Side-chain changes in a minibinder against a DUF3617 domain-containing protein

The binder covered a patch of beta strands and neighbouring loops, where aromatic and aliphatic side chains lay among charged ones. That surface belongs to a DUF3617 domain-containing protein from Alphaproteobacteria. All structures and binding outcomes here were computed, and none was measured.

Target sequence: MRAVFLPIVLGILASPASAQSLQVVGYSGYLGEWELTATVTETASGPIKEYSGPLTMKHIGVCTQDGPEEKTGEMRFQVSASSSQLNATFSLPGVECTYSGRLSDSYTGTMKCPDRQAVPLKLWLR

Starting binder, 63 residues in three helices: SVEGFKEHLKRIKKVLTLKELERMLERMLERFAESAKESEENRRIYETIQRALEEVKEERRRQ

This is the structural model for those sequences.
């Protein structure tokens, strides 16, 4: 009896289990018109976990037909299991903003950018 | 525009759970109430938020 174990060439040697990634979604503004999205991966593990990855901030343009305004950059953040706190930086062209939020159903907190008043921002990790 | 806002809600509905969406819509109503008095377009946006909230509440009751 021959067992035919022809390797399936089409299925390239399996993509290794990739590093765990998280999706970050956030909304700010009266109508949620500023949308934050990021895809982040863990960059440090321990009592404080660190994540980083590409960031997009988009104004949806709900009041105009001019289309959305979009900025891209990098998000980096730390979460502490002991305090339920998330601290982040958003690195955008020409500006760096900070965020501090605390977990209940979602992270609730404020984003502060240079020369601007801090604004509420809710974040969800997916 | 009202149409632009309706498209925006469609995006949000794909991203948030019903519980999260309900809370977000409630907050929108609170924050947008004064703006709704400033124009007919804003009033229609406010009414769109109200209808969406009612739909979400009904959907959550069925769960």
């Amino acid at each position: 009896m021959r067992a035919v174990f022809l390797p399936i060439v089409l299925g390239i040697l399996a993509s290794p289990a990739s590093a765990q990634s998280l999706q970050v979604v956030g909304y700010s503004g009266y109508l949620g018109e500023w949308e934050l999205t990021a895809t982040v991966t863990e960059t440090a593990s321990g009592p404080i976990k660190e994540y980083s990855g590409p960031l997009t901030m988009k104004h949806i343009g709900v009041c105009t037909q001019d289309g959305p305004e979009e900025k891209t950059g990098e998000m980096r953040f730390q979460v502490s299991a002991s305090s339920s706190q998330l601290n982040a930086t958003f690195s955008l062209p020409g500006v760096e903003c900070t965020y501090s939020g605390r977990l209940s159903d979602s992270y609730t907190g404020t984003m502060k950018c240079p020369d601007r008043q801090a604004v509420p921002l809710k974040l969800w990790l997916r | 525009s009202v149409e632009g806002f309706k498209e925006h809600l469609k995006r949000i509905k794909k991203v948030l759970t019903l519980k999260e969406l309900e809370r977000m819509l409630e907050r929108m109503l609170e924050r947008f109430a004064e703006s709704a008095k400033e124009s007919e377009e804003n009033r229609r946006i406010y009414e769109t938020i109200q209808r969406a909230l009612e739909e979400v509440k009904e959907e959550r009751r069925r769960q």

At the start, the binder's first helix lay against target residues including Tyr27, Glu35 and Ile60. Its second helix ran from the target's Arg126, Trp124 and Asp105 to the loop carrying Tyr30 and Leu31, which the third helix also touched. Each mutant below was made from the incumbent, meaning the best design so far, and compared with it. All changes were in the binder.

As a result of changing Arg23 to Glu in the second helix, predicted affinity was lost. The arginine had rested against the target's Asp105 and formed a salt bridge with it, whereas the mutant could not be placed reliably on the target. Turning an attractive charge pair into a repulsive one was a plausible cost in this background. The starting design remained the incumbent.

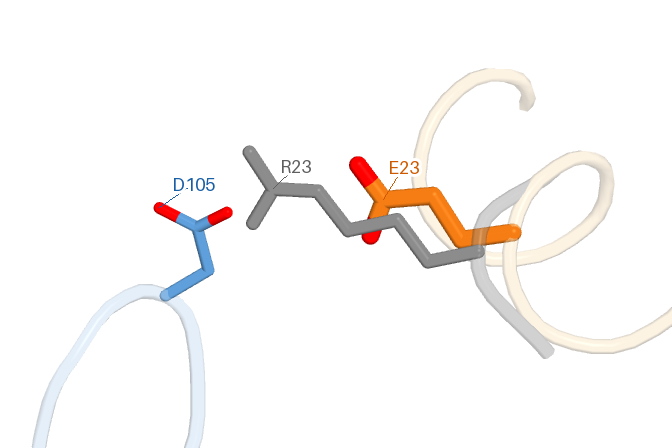
Arg23 to Glu beside target Asp105, with the old side chain in gray, the new one in orange and the target in blue. Here and below, any dashes link polar atoms that lie close in one sampled model; a bond that most other predictions lack is treated as absent in the text.

Introduced into the incumbent, Arg27 to Phe produced a large gain in predicted binding. This second-helix arginine had sat close to another positive charge, the target's Lys122. Phenylalanine instead lay against the target's Thr108, Pro120 and Lys122, so it probably both relieved repulsion and covered nonpolar surface, which includes the hydrocarbon stem of a lysine. Elsewhere, binder Met24 picked up target Lys122 and Trp124, and binder Arg11 reached target Ile60, while binder Glu20 lost its hydrogen bond to Trp124. Phe27 was carried forward.

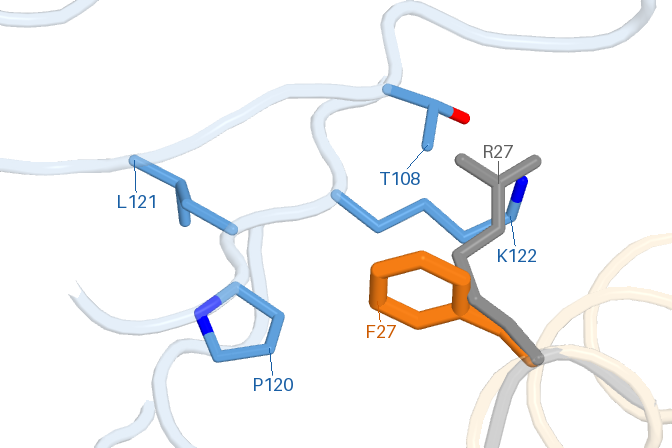
Arg27 to Phe among target Thr108, Pro120, Leu121 and Lys122, with the old binder laid onto the new pose.

For Glu20 to Lys together with Ile49 to Glu, the computed call was far worse. Glu20, in the second helix, had leaned on target Trp124 and paired with target Arg126, while Ile49, in the third, had only grazed target Leu31. No dependable binding arrangement emerged. The lysine may have repelled Arg126, or the new glutamate may have disturbed the binder's own packing, but the effects could not be separated. Neither change was kept.

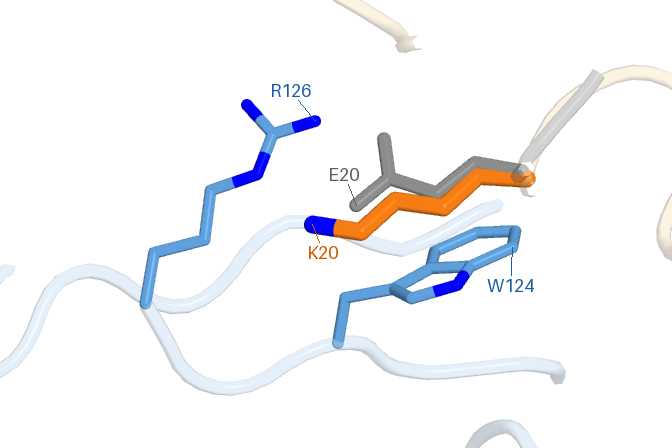
Glu20 to Lys near target Trp124 and Arg126, with the mutant laid onto the earlier design's pose.

With Met28 changed to Tyr in the second helix, modelled affinity fell. Methionine had touched the target's Leu31. Tyrosine spread over target Tyr27, Gly29, Tyr30, Leu31 and Gly32 and hydrogen bonded to the backbone of Tyr27, but binder Arg31 lost contact with Tyr30. The ring may have crowded this loop, a reminder that touching more residues need not mean fitting better. Met28 stayed.

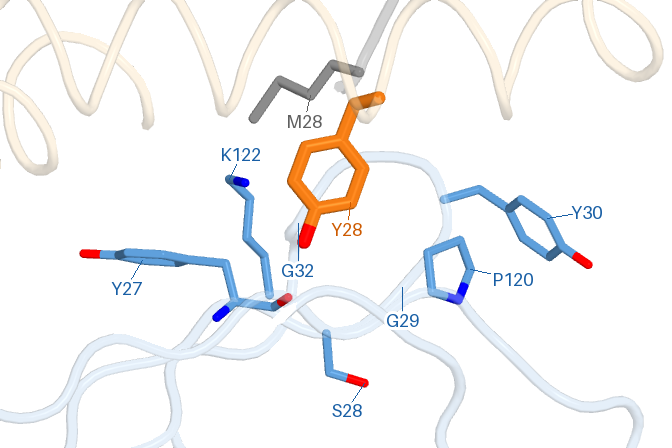
Met28 to Tyr with target residues including Tyr27, Gly29, Tyr30 and Gly32.

In the incumbent's first helix, Ile12 to Val produced a large loss in predicted binding. Isoleucine had pressed against the target's Tyr27, and with valine the binder's position became uncertain. Valine is only one carbon smaller, which suggested that the full reach of isoleucine mattered against this aromatic side chain. The change was dropped.

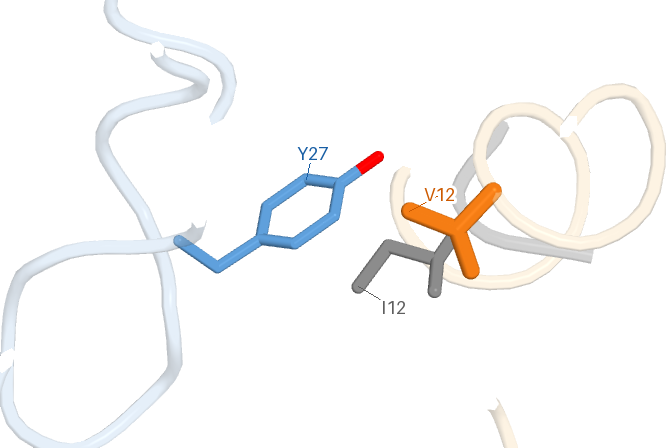
Ile12 to Val beside target Tyr27, with the mutant superimposed on the earlier design's pose.

For Lys19 to His, the predicted call was about the same. This second-helix lysine had paired with target Asp105 in the starting design but had no consistent partner in the incumbent. Histidine touched Asp105 and hydrogen bonded to it, perhaps only replacing bonds that water would otherwise supply. Lys19 was retained.

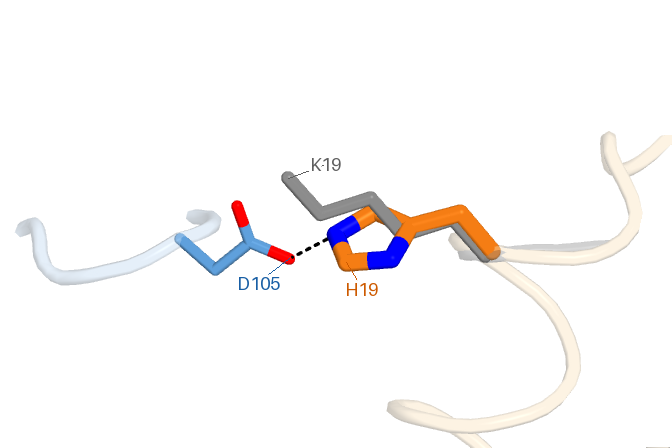
Lys19 to His beside target Asp105.

As a result of Arg23 to Glu, now made alongside Phe27, predicted affinity was gained. The salt bridge to target Asp105 gave way to a contact between like charges, but Glu23 hydrogen bonded to target Trp124, and binder Phe27 extended its contacts to target Leu121. Why the same change had hurt the starting design was uncertain. One possibility was that Trp124, whose ring has a single hydrogen-bond donor, had become available when its bond to binder Glu20 disappeared with the arrival of Phe27. Glu23 joined the incumbent.

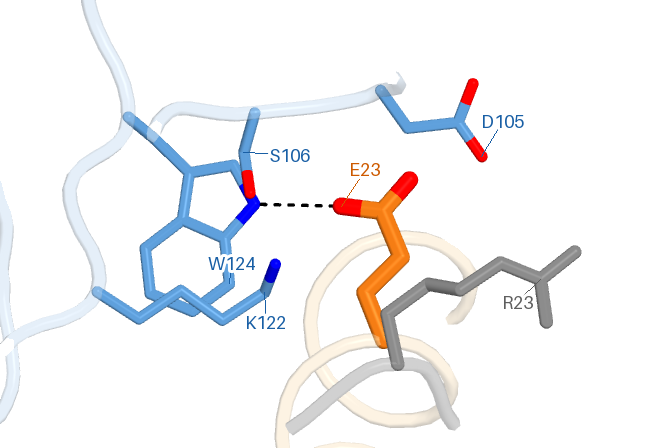
Arg23 to Glu with target Asp105, Ser106, Lys122 and Trp124.

Placed in this new incumbent, Phe32 to Lys caused a large loss in modelled binding. Both side chains reached target Leu31 from the second helix, but a flexible, charged lysine was probably a poor substitute for a ring against leucine. Binder Phe27 also lost target Leu121, although binder His8 gained target Val62. Phe32 stayed.

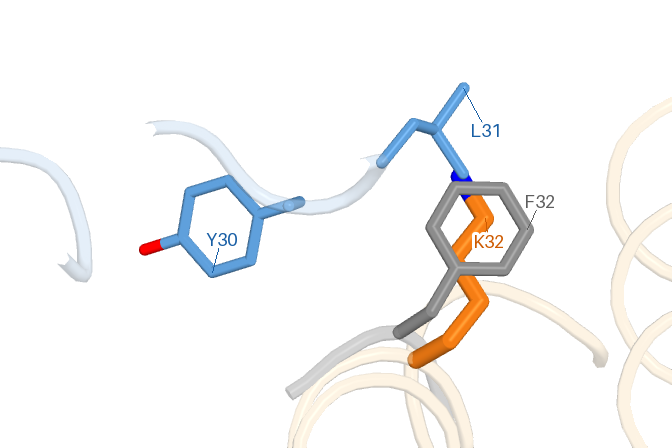
Phe32 to Lys beside target Tyr30 and Leu31.

Ser1 to Asp drew a computed call of no real difference. Serine, at the binder's amino terminus, had only brushed target Val62 in the incumbent, and aspartate made similarly faint contact with target Val62 and Cys63. This end of the chain seemed to contribute little, and the change was not kept.

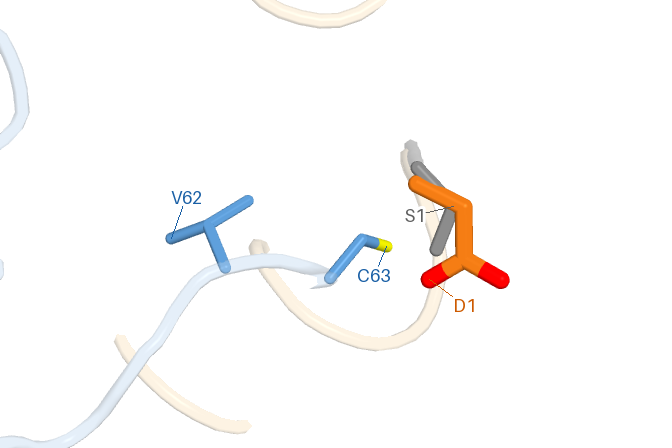
Ser1 to Asp near target Val62 and Cys63.

When Met28 was changed to Gln, predicted affinity dropped sharply. The methionine's contact with target Leu31 was exchanged for a hydrogen bond to that residue's backbone, and binder His8 settled against target Gly32. Glutamine is close to methionine in size but polar. Taken with the tyrosine mutant, this suggested a site suited to a moderately sized nonpolar side chain, so Met28 was retained.

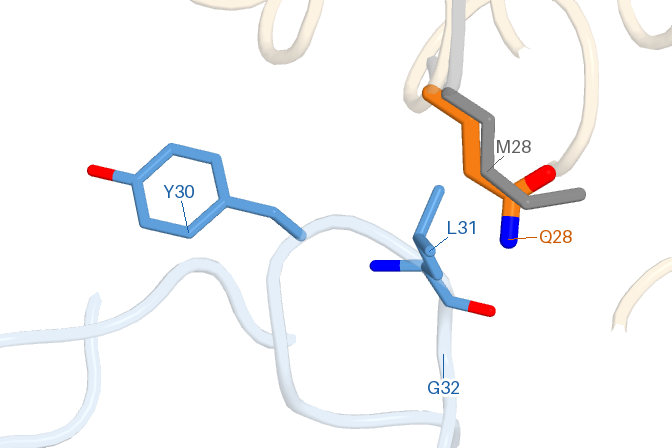
Met28 to Gln beside target Tyr30, Leu31 and Gly32.

Introduced together, His8 to Tyr and Met24 to Ala produced a large loss in expected binding. His8, in the first helix, had hydrogen bonded to the backbone of target Leu31 and Gly32 and touched target Ile60. Met24, in the second, had lain against target Tyr27, Lys122 and Trp124. The mutant gave no trustworthy complex. Disrupted backbone bonds or a gap left by alanine could each have been responsible, and both changes were discarded.

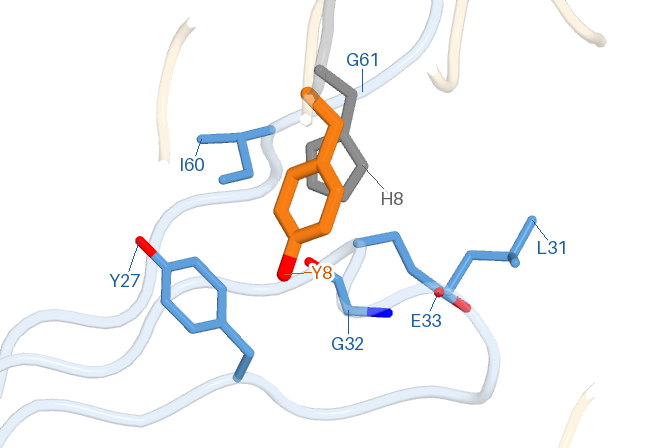
His8 to Tyr near target residues including Leu31, Gly32 and Ile60, with the mutant laid onto the earlier design's pose.

For Glu20 to Phe, the predicted call was far worse. Glutamate had combined contact with target Trp124 and a salt bridge to target Arg126, and the mutant's placement was unreliable. A phenyl ring can sit well against tryptophan but cannot supply a negative charge, so the missing salt bridge was a likely cause, possibly along with the extra bulk. Glu20 stayed.

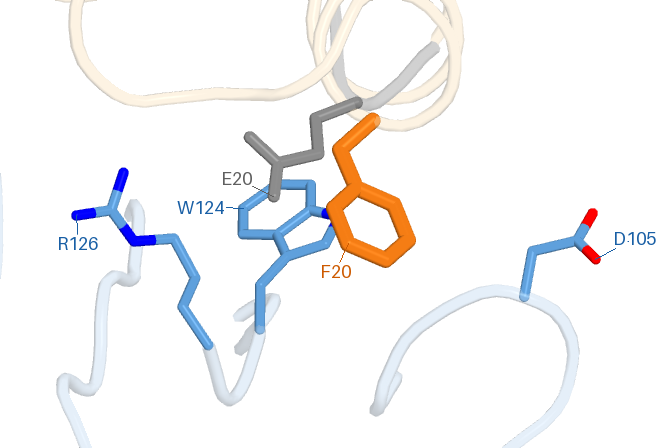
Glu20 to Phe with target Asp105, Trp124 and Arg126.

As a result of Phe32 to Ala, much of the modelled affinity was lost. Alanine made no lasting contact where the ring had met target Leu31, and binder Phe27 again came away from target Leu121. Since both lysine and alanine fared badly, the position appeared to need hydrophobic bulk. The incumbent stood.

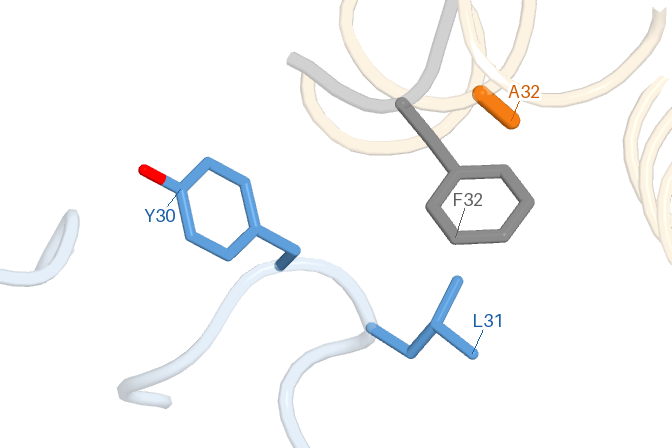
Phe32 to Ala beside target Tyr30 and Leu31.

Made jointly in the incumbent, Glu20 to Asp and Phe32 to Tyr produced a large loss in predicted binding. Aspartate still met target Trp124 and Arg126, and tyrosine kept target Leu31 while adding Val62, but the binder shifted on the surface. Its Phe5 left Leu31, and its His8 traded the backbone bonds to target Leu31 and Gly32 for hydrogen bonds to target Tyr27 and Glu35. That shift may explain how such conservative changes cost so much, though neither could be blamed alone. Both were dropped.

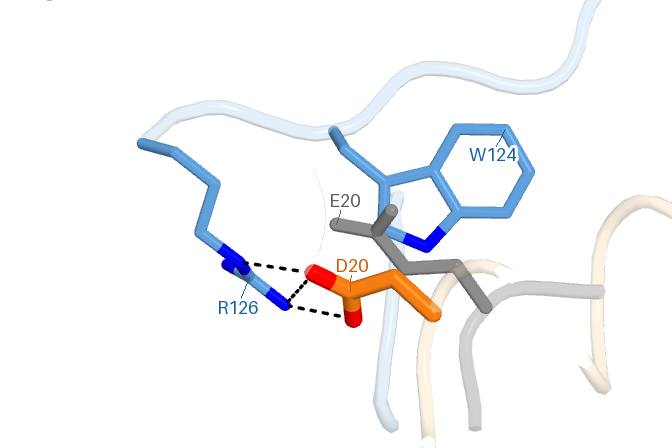
Glu20 to Asp beside target Trp124 and Arg126.

For Arg31 to Asn in the second helix, the computed call was better. Both side chains lay against the target's Tyr30 and Pro120, so the contacts did not explain the advantage of the shorter, neutral residue. Asn31 was carried forward.

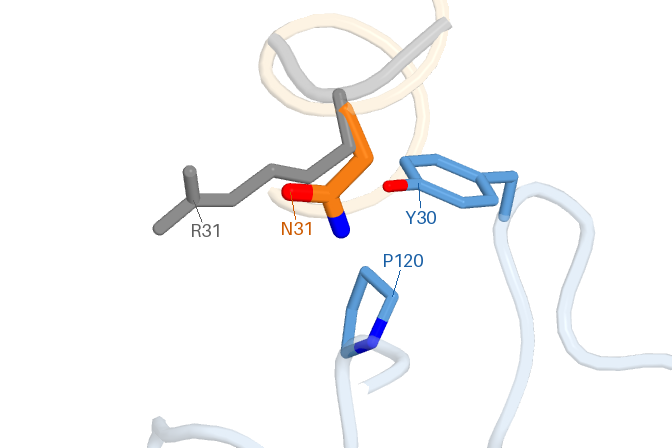
Arg31 to Asn with target Tyr30 and Pro120.

With Arg11 changed to Leu and Leu21 to Phe, predicted affinity rose. Leu11, in the first helix, touched target Ile60 as the arginine had, and binder Val15 gained contact with target Glu35. Position 21, in the second helix, had no regular target partner before or after. Leucine may have suited the nonpolar Ile60, or phenylalanine may have improved the binder's internal packing, but neither was tested alone. Both entered the incumbent.

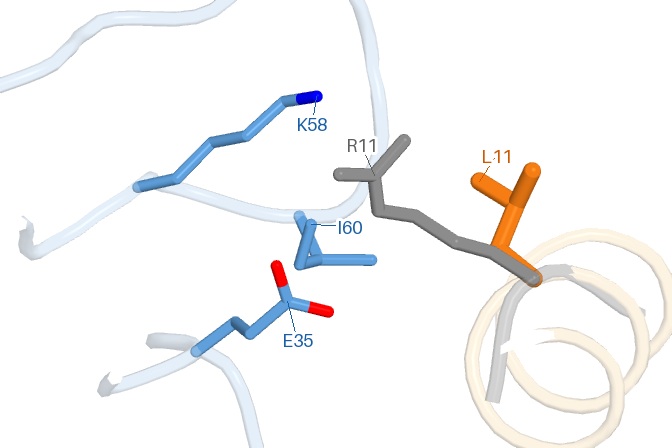
Arg11 to Leu near target Glu35, Lys58 and Ile60.

Introduced into that incumbent, Glu23 to Gln produced essentially no net change in modelled binding. Glutamine kept the contact with target Asp105 and the hydrogen bond to target Trp124 while removing the pairing of like charges. This suggested that, with Phe27 present, the hydrogen bond mattered more than the charge. Glu23 was retained.

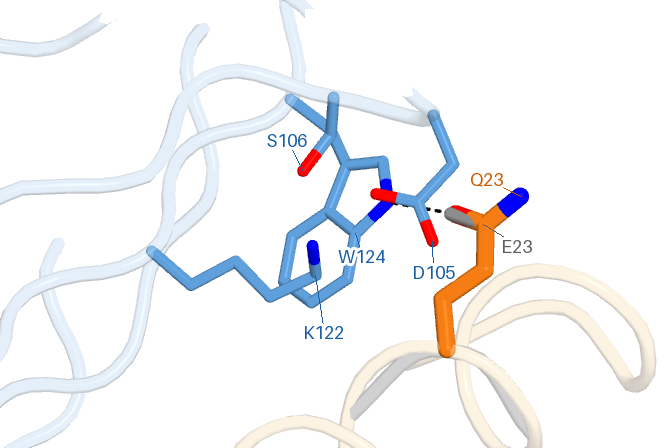
Glu23 to Gln with target Asp105, Ser106, Lys122 and Trp124.

The best design overall carried Arg11 to Leu, Leu21 to Phe, Arg23 to Glu, Arg27 to Phe and Arg31 to Asn. It ranked far above the start in predicted binding, and its interface was modelled with confidence.

Final sequence: SVEGFKEHLKLIKKVLTLKEFEEMLEFMLENFAESAKESEENRRIYETIQRALEEVKEERRRQ

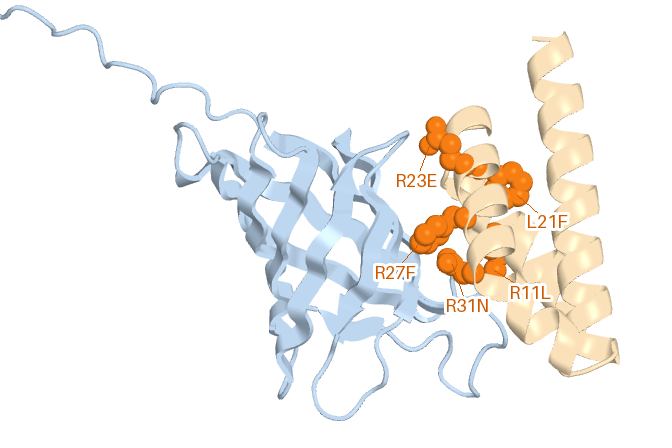
The whole final complex, with the target in pale blue, the binder in pale orange and the side chains that differ from the start as orange spheres.

Against this target, the predictions favored well-fitted nonpolar side chains supported by a few specific polar contacts. The clearest gain came from phenylalanine in place of arginine at binder position 27, facing the target's Thr108, Pro120 and Lys122. Around target Leu31, they favored methionine at binder position 28 and phenylalanine at 32, and against target Tyr27, isoleucine at binder position 12. The binder's His8, bonded to the target's loop backbone, and its Met24, lying across the strands, also looked worth preserving, although they were only changed together.

Near the target's Trp124 and Arg126, the predictions favored glutamate at binder position 20 and, once Phe27 was present, a hydrogen-bond acceptor such as glutamate or glutamine at 23. They also preferred the binder's Asn31 and the pair of Leu11 and Phe21, while positions 1 and 19 were indifferent to the changes tried. The things to avoid were a positive charge beside target Lys122, trimming the hydrophobic side chains that met target Tyr27 and Leu31, and bringing polar side chains into the nonpolar cluster around Leu31, even when they offered a new hydrogen bond.